# Side-chain swaps in a minibinder against SsgB

The target is the sporulation-specific cell division protein SsgB from Kitasatospora.

Target sequence: MPGFTALDTTARLPYSSHPHLPVRAQFRFDAELPYGVCLVLGPDGVEDGAVTWYFARELLNDGCYGPAGQGDVRVAPGRRGEIRVTLCSRTDQAVLSLPAADVVAFLHDSYVLVPPGTESDWLDLDAALARITA

Starting binder: LKFFLSMEEGEIELDGRIIRAYILKIYDLYGSLIDSYSAPAEDDDTEDDVKRKKEIVADQVREWVENN

Backbone model:
């Protein structure tokens, strides 16, 4: 798909009942909705039941260098080589630990498609709607 | 206006019943749901029915963008 990139990674949930269990995760970026990123989480080996989160690319980037976010998604540097992503719903909170190298690589791939600061040149509502309703 | 869109098949409540639906969700830049639009998903929907129902929801989102 033109203007799309995705990166597969592995998350841990350090405050969960199984803190060392790897969880499949995927970052997705769509140039036609260029302000944001999508993070898809699934149980390891179970694709059904995936959980999807949408938030700003800028938030993800800022979170690589210091705490960022004030809503349902917060991103911050974690332990050495890791990024912490905190996801809040009305009833639950999950904390993910992700390899920083993967987050940086994903952001780089997205910046190749849509350079930071040029997002308004790429937004295309009709194209985005056509794709997500196909 | 800055937002994200996603389409999913999920469940909604209609007239006290839980039904399946095609749901188009609108998110803000902080990951919070701003609004959503849905159309009932039926087991006998053809590919044309699915396309038509998804286009109805897409048109509602276009209108939302025009008004915000």
């Amino acid at each position: 798909m033109p203007g799309f990139t995705a990166l597969d990674t592995t998350a841990r949930l350090p405050y969960s009942s199984h803190p060392h269990l790897p969880v499949r995760a995927q970052f997705r970026f769509d140039a036609e909705l260029p302000y944001g990123v999508c993070l898809v989480l699934g149980p390891d080996g179970v694709e059904d039941g995936a959980v999807t989160w949408y938030f700003a690319r800028e938030l993800l980037n800022d979170g690589c260098y210091g705490p960022a976010g004030q809503g349902d998604v917060r991103v911050a540097p974690g332990r050495r080589g890791e990024i912490r992503v905190t996801l809040c719903s009305r009833t639950d909170q999950a904390v993910l630990s992700l390899p920083a190298a993967d987050v940086v690589a994903f952001l780089h791939d997205s910046y190749v498609l849509v350079p930071p600061g040029t997002e308004s040149d790429w937004l295309d509502l009709d194209a985005a709607l056509a794709r997500i309703t196909a | 206006l800055k937002f994200f869109l996603s389409m999913e098949e999920g469940e909604i409540e209609l007239d006290g019943r839980i039904i399946r639906a095609y749901i188009l969700k609108i998110y803000d830049l902080y990951g919070s749901l701003i609004d959503s639009y849905s159309a009932p998903a039926e087991d006998d929907d053809t590919e044309d029915d699915v396309k038509r129902k998804k286009e109805i929801v897409a048109d509602q989102v276009r209108e939302w963008v025009e008004n915000n």

All structures here, and all calls on whether a swap strengthens, weakens or maintains binding, are computed rather than measured.

## Round 1: E11F+V65I

E11F+V65I is predicted to leave the binder's hold looser than that of the running best, here the starting design. Binder E11, on the first strand, has no lasting target contact, while V65, on the helix, rests against target L125. The variant cannot be placed reliably, so its contacts are unknown. Both swaps add hydrophobic bulk, neither can be singled out, and both are dropped.

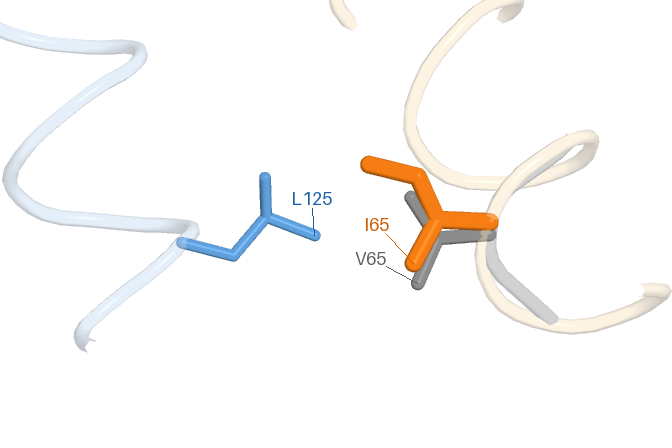
V65I beside target L125, overlaid on the earlier pose, with the old side chain gray, the new one orange and target residues blue. Here and below, any dashes link polar atoms that lie close in one sampled model; a bond that most other predictions lack is treated as absent in the text.

## Round 2: S32N+V65I

The computed outcome for S32N+V65I is a loss against the running best. Binder S32 sits in a loop and only grazes target D72, whereas V65 makes a hydrophobic contact with target L125. Each side chain grows a little, and no dependable complex emerges to show which is responsible. The pair is not kept.

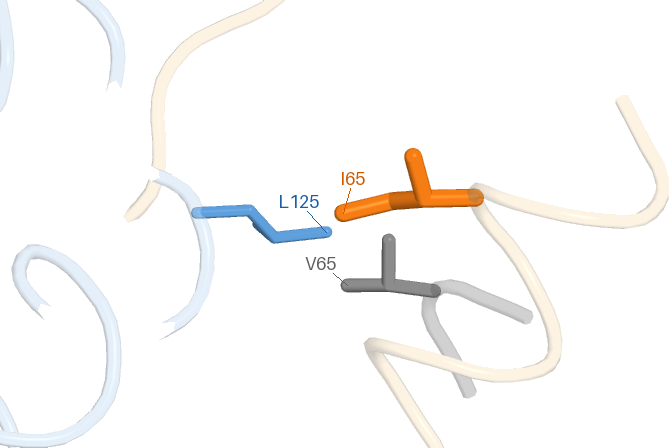
V65I shown with target L125.

## Round 3: K2V+S32H

With K2V+S32H, the predicted verdict is a large impairment. Binder K2, in the N-terminal loop, lies against target Y35, and valine may be too short to reach that ring. Histidine meanwhile puts a bulky ring where binder S32 skims target D72. The variant's position is uncertain, so either explanation is conjecture, and the starting design stays.

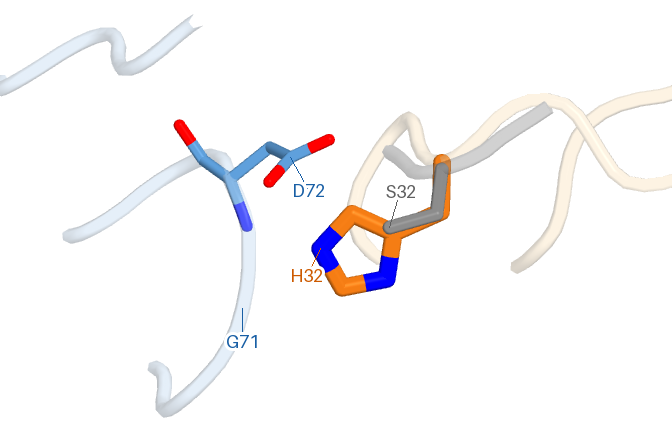
S32H overlaid on the earlier pose, near target G71 and D72.

## Round 4: L5W+M7Y

The binder with L5W+M7Y is expected to bind less avidly than the running best. On the first strand, binder L5 meets target L33, L129 and I132, and binder M7 meets target I132 and T133. Two rigid aromatics may crowd a largely aliphatic patch that slimmer chains fit well, though there is no trustworthy model of the new contacts. Both swaps are discarded.

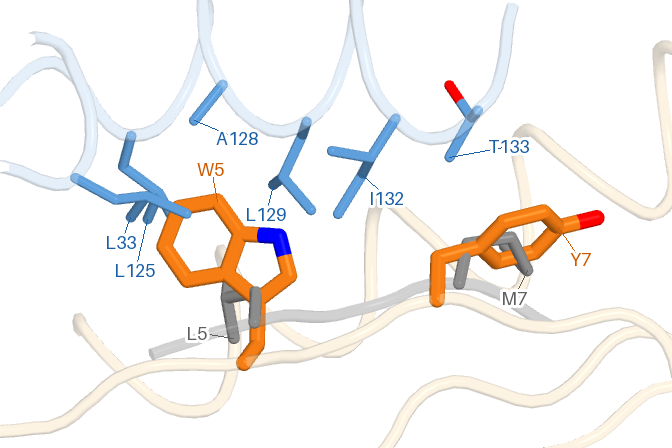
L5W+M7Y overlaid on the earlier pose, among target L33, L125, A128, L129, I132 and T133.

## Round 5: V65I

For V65I, the predicted change in binding is a decrease, and valine stays. Isoleucine adds just one carbon where binder V65 touches target L125, yet the binder no longer settles into a clear position. The site may have little spare room. This swap alone could account for the losses in rounds 1 and 2, leaving the effects of E11F and S32N open.

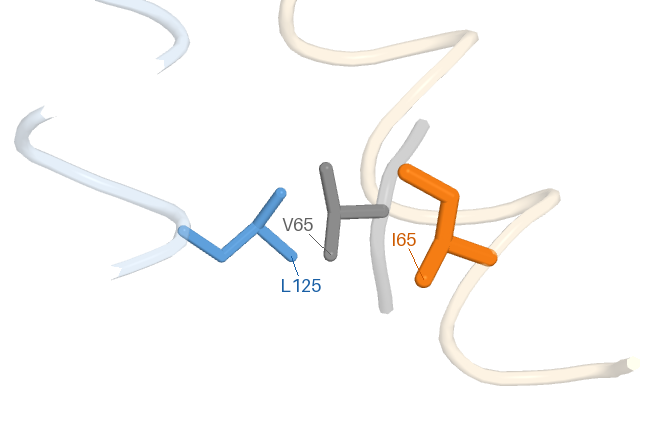
V65I next to target L125.

## Round 6: Y27V

Y27V loosens the modelled hold relative to the running best and is not adopted. Binder Y27, on the second strand, leans on target Y54. Valine suits a strand but offers much less reach and surface. With the new arrangement unresolved, it is unclear whether the ring is missed at the interface or within the binder's own fold.

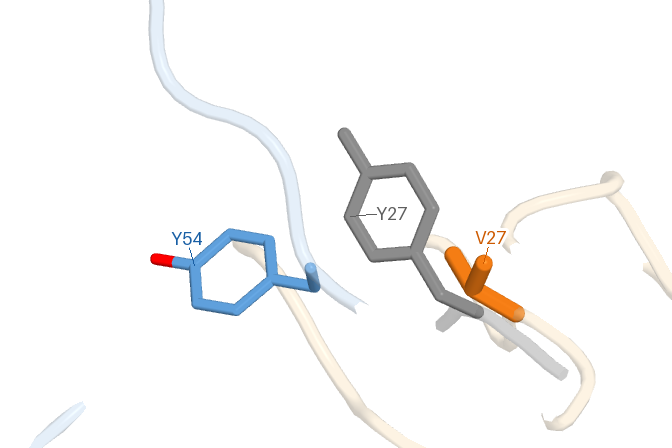
Y27V shown with target Y54.

## Round 7: Y27M+R62W

Against the running best, Y27M+R62W comes out as a large predicted loss. Binder R62, on the helix, forms a salt bridge with target D126 and lies along target L129. Tryptophan cannot supply that charge, and methionine removes the ring facing target Y54. The missing salt bridge is a plausible contributor, but the swaps come together and yield no reliable complex. Neither is kept.

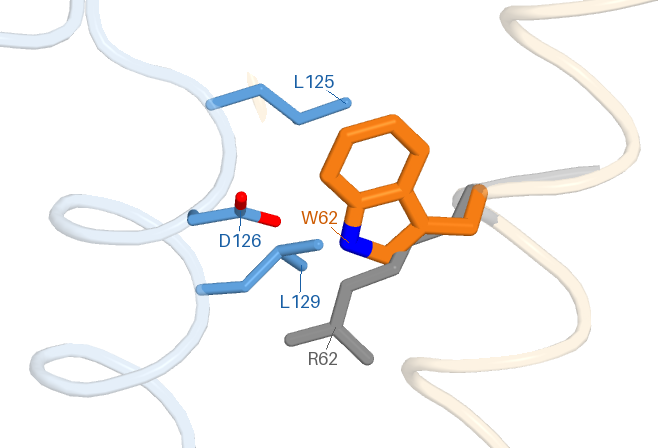
R62W overlaid on the earlier pose, with target L125, D126 and L129.

## Round 8: Y30D+K54R

If Y30D+K54R is introduced, the computed verdict is essentially no change, so the starting design remains the running best. Binder Y30, in a loop, rests on target Q70 and shares a backbone hydrogen bond with target D72. Binder D30 instead makes a backbone bond with target Q70. On the binder's helix, R54 keeps the lysine's contact with target T133 and adds a hydrogen bond to the backbone of target A134.

Elsewhere, binder F3 parts from target L125 and binder Y27 from target Y54, so gains and losses may cancel. Backbone bonds require no particular side chain, which could explain the tolerance at position 30.

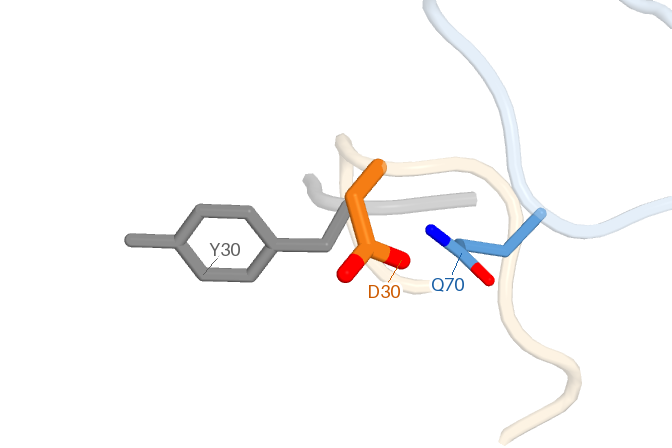
Y30D near target Q70, with the old binder overlaid on the new pose.

## Round 9: L24E+E55Y

The binder carrying L24E+E55Y is predicted to bind far less avidly than the running best. Binder L24, on the second strand, sits against target I132, while E55 on the binder's helix only brushes target T133. Burying a carboxylate beside isoleucine is probably costly, but the tyrosine may contribute too, and the variant's contacts cannot be established. Both swaps are set aside.

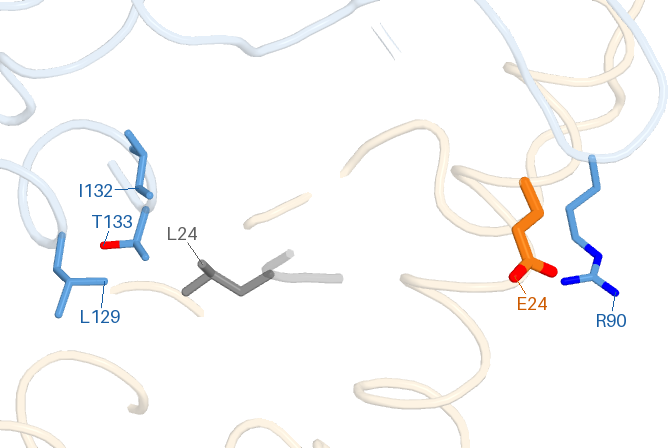
L24E overlaid on the earlier pose, with target R90, L129, I132 and T133.

## Round 10: L5V+R62A

Computed binding decreases with L5V+R62A, and the pair is dropped. Valine shortens binder L5's reach toward target L33, L129 and I132. Alanine removes both the charge that binder R62 offers target D126 and the long chain it lays against target L129. Either trimming could weaken the grip on this target helix, and no firm model separates them.

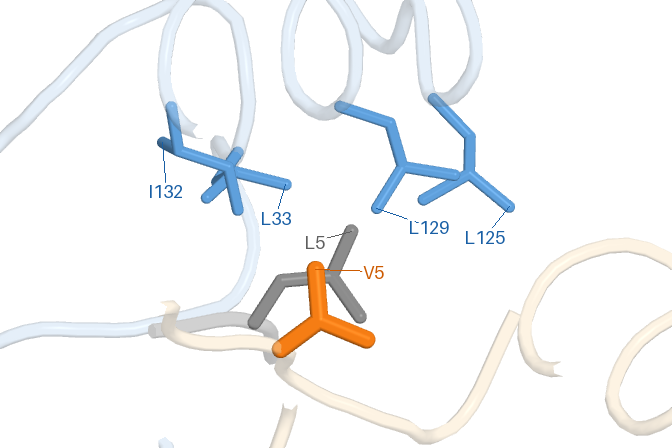
L5V among target L33, L125, L129 and I132.

## Round 11: V61S

V61S leaves the predicted hold looser than in the running best. Binder V61, on the helix, makes a nonpolar contact with target L129. The serine variant has no well-defined bound position, but a small polar side chain would presumably cover the leucine poorly and pay to shed its water. Valine is retained.

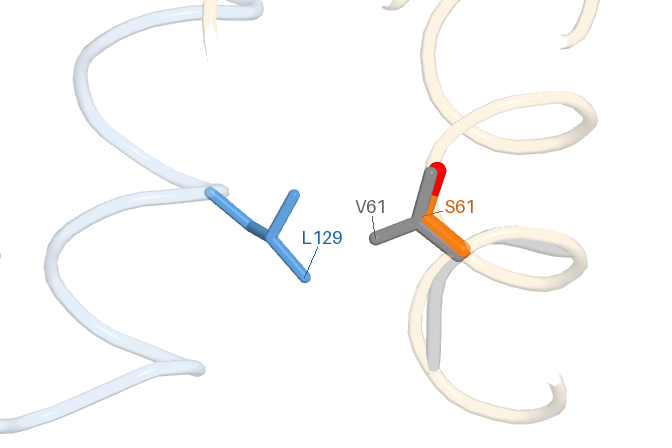
V61S overlaid on the earlier pose, beside target L129.

## Round 12: L29K

The modelled outcome for L29K is a loss compared with the running best, so leucine stays. Binder L29, in a loop, forms a backbone hydrogen bond with target A56. Lysine could make the same bond, so that contact does not explain the result, and the new complex is too uncertain to help. The loop may simply need a nonpolar side chain here.

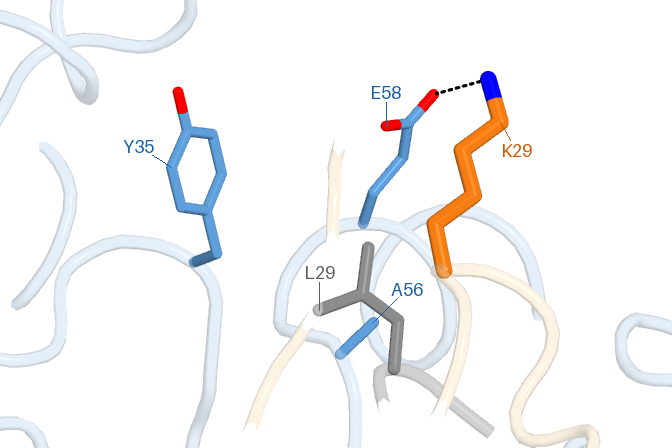
L29K with target Y35, A56 and E58.

## Round 13: K2V+L5V

For K2V+L5V, the predicted verdict is severe impairment, and neither swap is taken up. Both shorten a contacting side chain: binder K2 against target Y35, and binder L5 against target L33, L129 and I132. The variant cannot be positioned with confidence. Each swap has also lost with another partner, which suggests that reach matters, although neither is isolated.

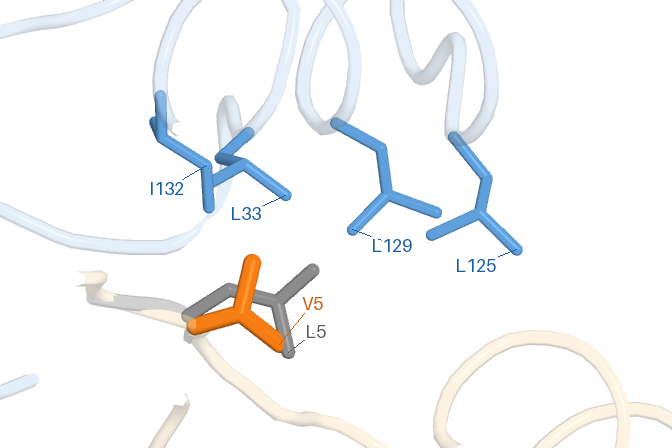
L5V overlaid on the earlier pose, with target L33, L125, L129 and I132.

## Round 14: F4L

The binder with F4L is expected to bind far more avidly than the running best, and it takes over that role. Binder F4, on the first strand, contacts target Y35, G36, Y54, F55 and A56. Leucine keeps all of these except G36. Nearby, binder L29 gains contact with target E58 and binder Y30 gains a backbone hydrogen bond with target Q70, while binder S6 and Y27 come away from target Y54.

A reasonable inference is that leucine, still hydrophobic but smaller and more flexible, fits this site better and lets the binder's loop settle onto the target. Since the swap comes alone, the predicted gain belongs to it.

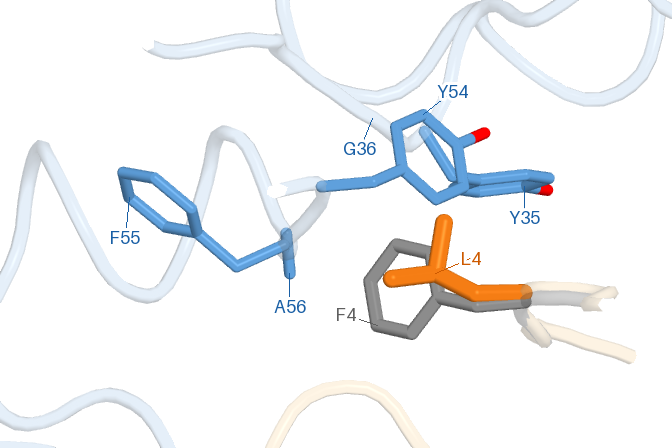
F4L among target Y35, G36, Y54, F55 and A56, with the old binder overlaid on the new pose.

## Round 15: M7S+L24G

M7S+L24G brings a large decrease in predicted binding from the running best, now the F4L design. Binder M7 and L24 both press against target I132. Serine still touches it and adds a hydrogen bond to the backbone of target R131, but glycine hardly reaches it.

The surrounding contacts shift as well. Target I132 loses binder L5 and picks up binder A58 and V61, binder A58 leaves target L129, and binder K54 bonds to the backbone of target A134. The new hydrogen bonds apparently cannot replace the hydrophobic bulk, and glycine may also destabilize the strand. Both swaps are rejected.

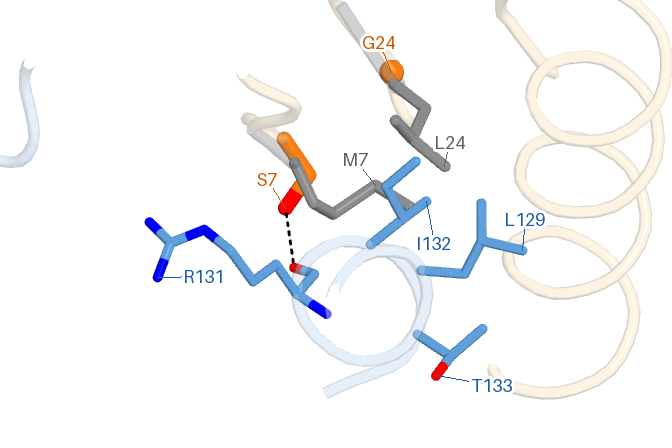
M7S+L24G with target L129, R131, I132 and T133.

## Round 16: S6A+V65I

S6A+V65I slackens the computed hold versus the running best and is not carried forward. Binder S6 only glances off target I132, and alanine has no persistent contact. Binder I65 meets target L125 as valine does, but binder M7 loses target I132 and binder V61 loses target L129. The larger side chain may nudge the helices apart, in line with round 5, though S6A could share the blame.

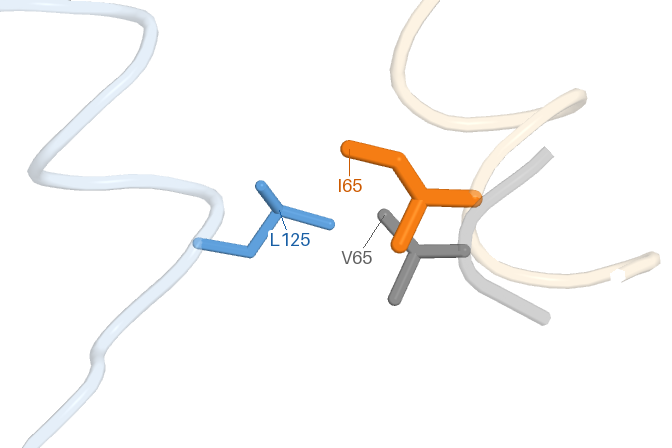
V65I alongside target L125.

## Round 17: F3Y+A58Q

With the running best as the comparison, F3Y+A58Q is a predicted loss. Binder position 3 contacts target L123 with either ring. Binder Q58 keeps the alanine's contact with target L129 and also reaches target T133, forming a hydrogen bond. These contacts do not explain the decline, although bringing polar groups onto a hydrophobic surface may cost more than the bond returns. The F4L design stands.

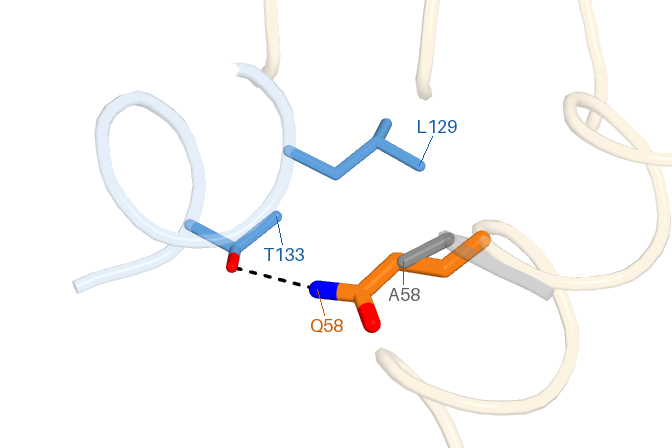
A58Q with target L129 and T133.

## Round 18: S32N+D35E

When S32N+D35E is introduced, the predicted verdict is improvement, and both swaps join F4L in the running best. Binder S32 hydrogen-bonds to target Q70, whereas N32 rests against that residue. Binder position 35, on the third strand, has no lasting target contact as aspartate or glutamate. Asparagine may fit the loop's surroundings better, or glutamate may suit the strand better, but the contacts do not settle which swap helps. The loss with S32N in round 2 came on a different background and alongside V65I.

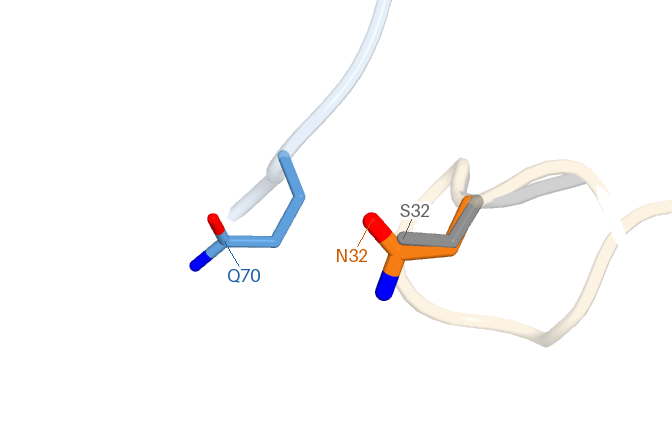
S32N beside target Q70.

## The resulting design

The best design overall is F4L+S32N+D35E. It is predicted to bind far better than the start, and its interface is modelled with confidence.

Final binder: LKFLLSMEEGEIELDGRIIRAYILKIYDLYGNLIESYSAPAEDDDTEDDVKRKKEIVADQVREWVENN

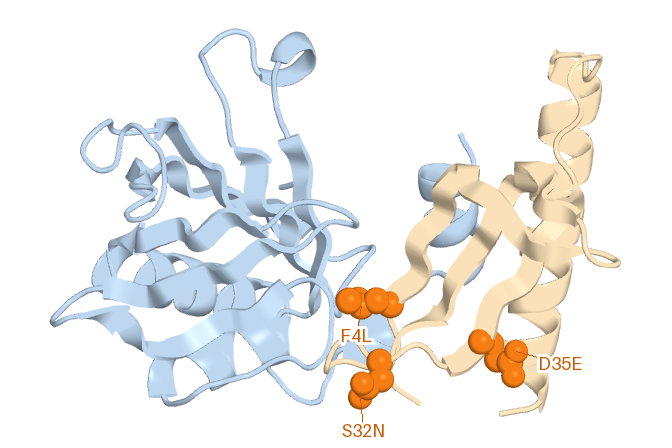
The whole final complex, with the target pale blue, the binder pale orange and the side chains that differ from the start as orange spheres.

## What SsgB wants from a binder

The predictions favor closely fitted hydrophobic cover for the target helix bearing L125, L129 and I132. Binder L5, M7 and L24 gather around target I132, binder A58 and V61 meet target L129, and binder F3 and V65 meet target L125. At the edges, binder R62 pairs with target D126, and binder K54 hydrogen-bonds to the backbone of target T133. Long basic side chains appear to suit both places.

At the target patch formed by Y35, Y54, F55 and A56, the predictions strongly prefer leucine to phenylalanine at binder position 4, flanked by binder K2 and L29. Binder Y30 and N32 engage target Q70. Position 30 accepts aspartate when paired with K54R, and N32 is favored together with E35.

Single swaps argue against isoleucine at binder position 65, serine at 61, lysine at 29 and valine at 27. Paired swaps, with less certainty about the cause, argue against large aromatics at 5 and 7, shorter side chains at 2, 5, 7 and 24, a charge at 24, glutamine at 58 and the removal of R62. Across the hydrophobic surfaces, the predictions favor a nonpolar side chain of matching size over extra bulk or an extra hydrogen bond.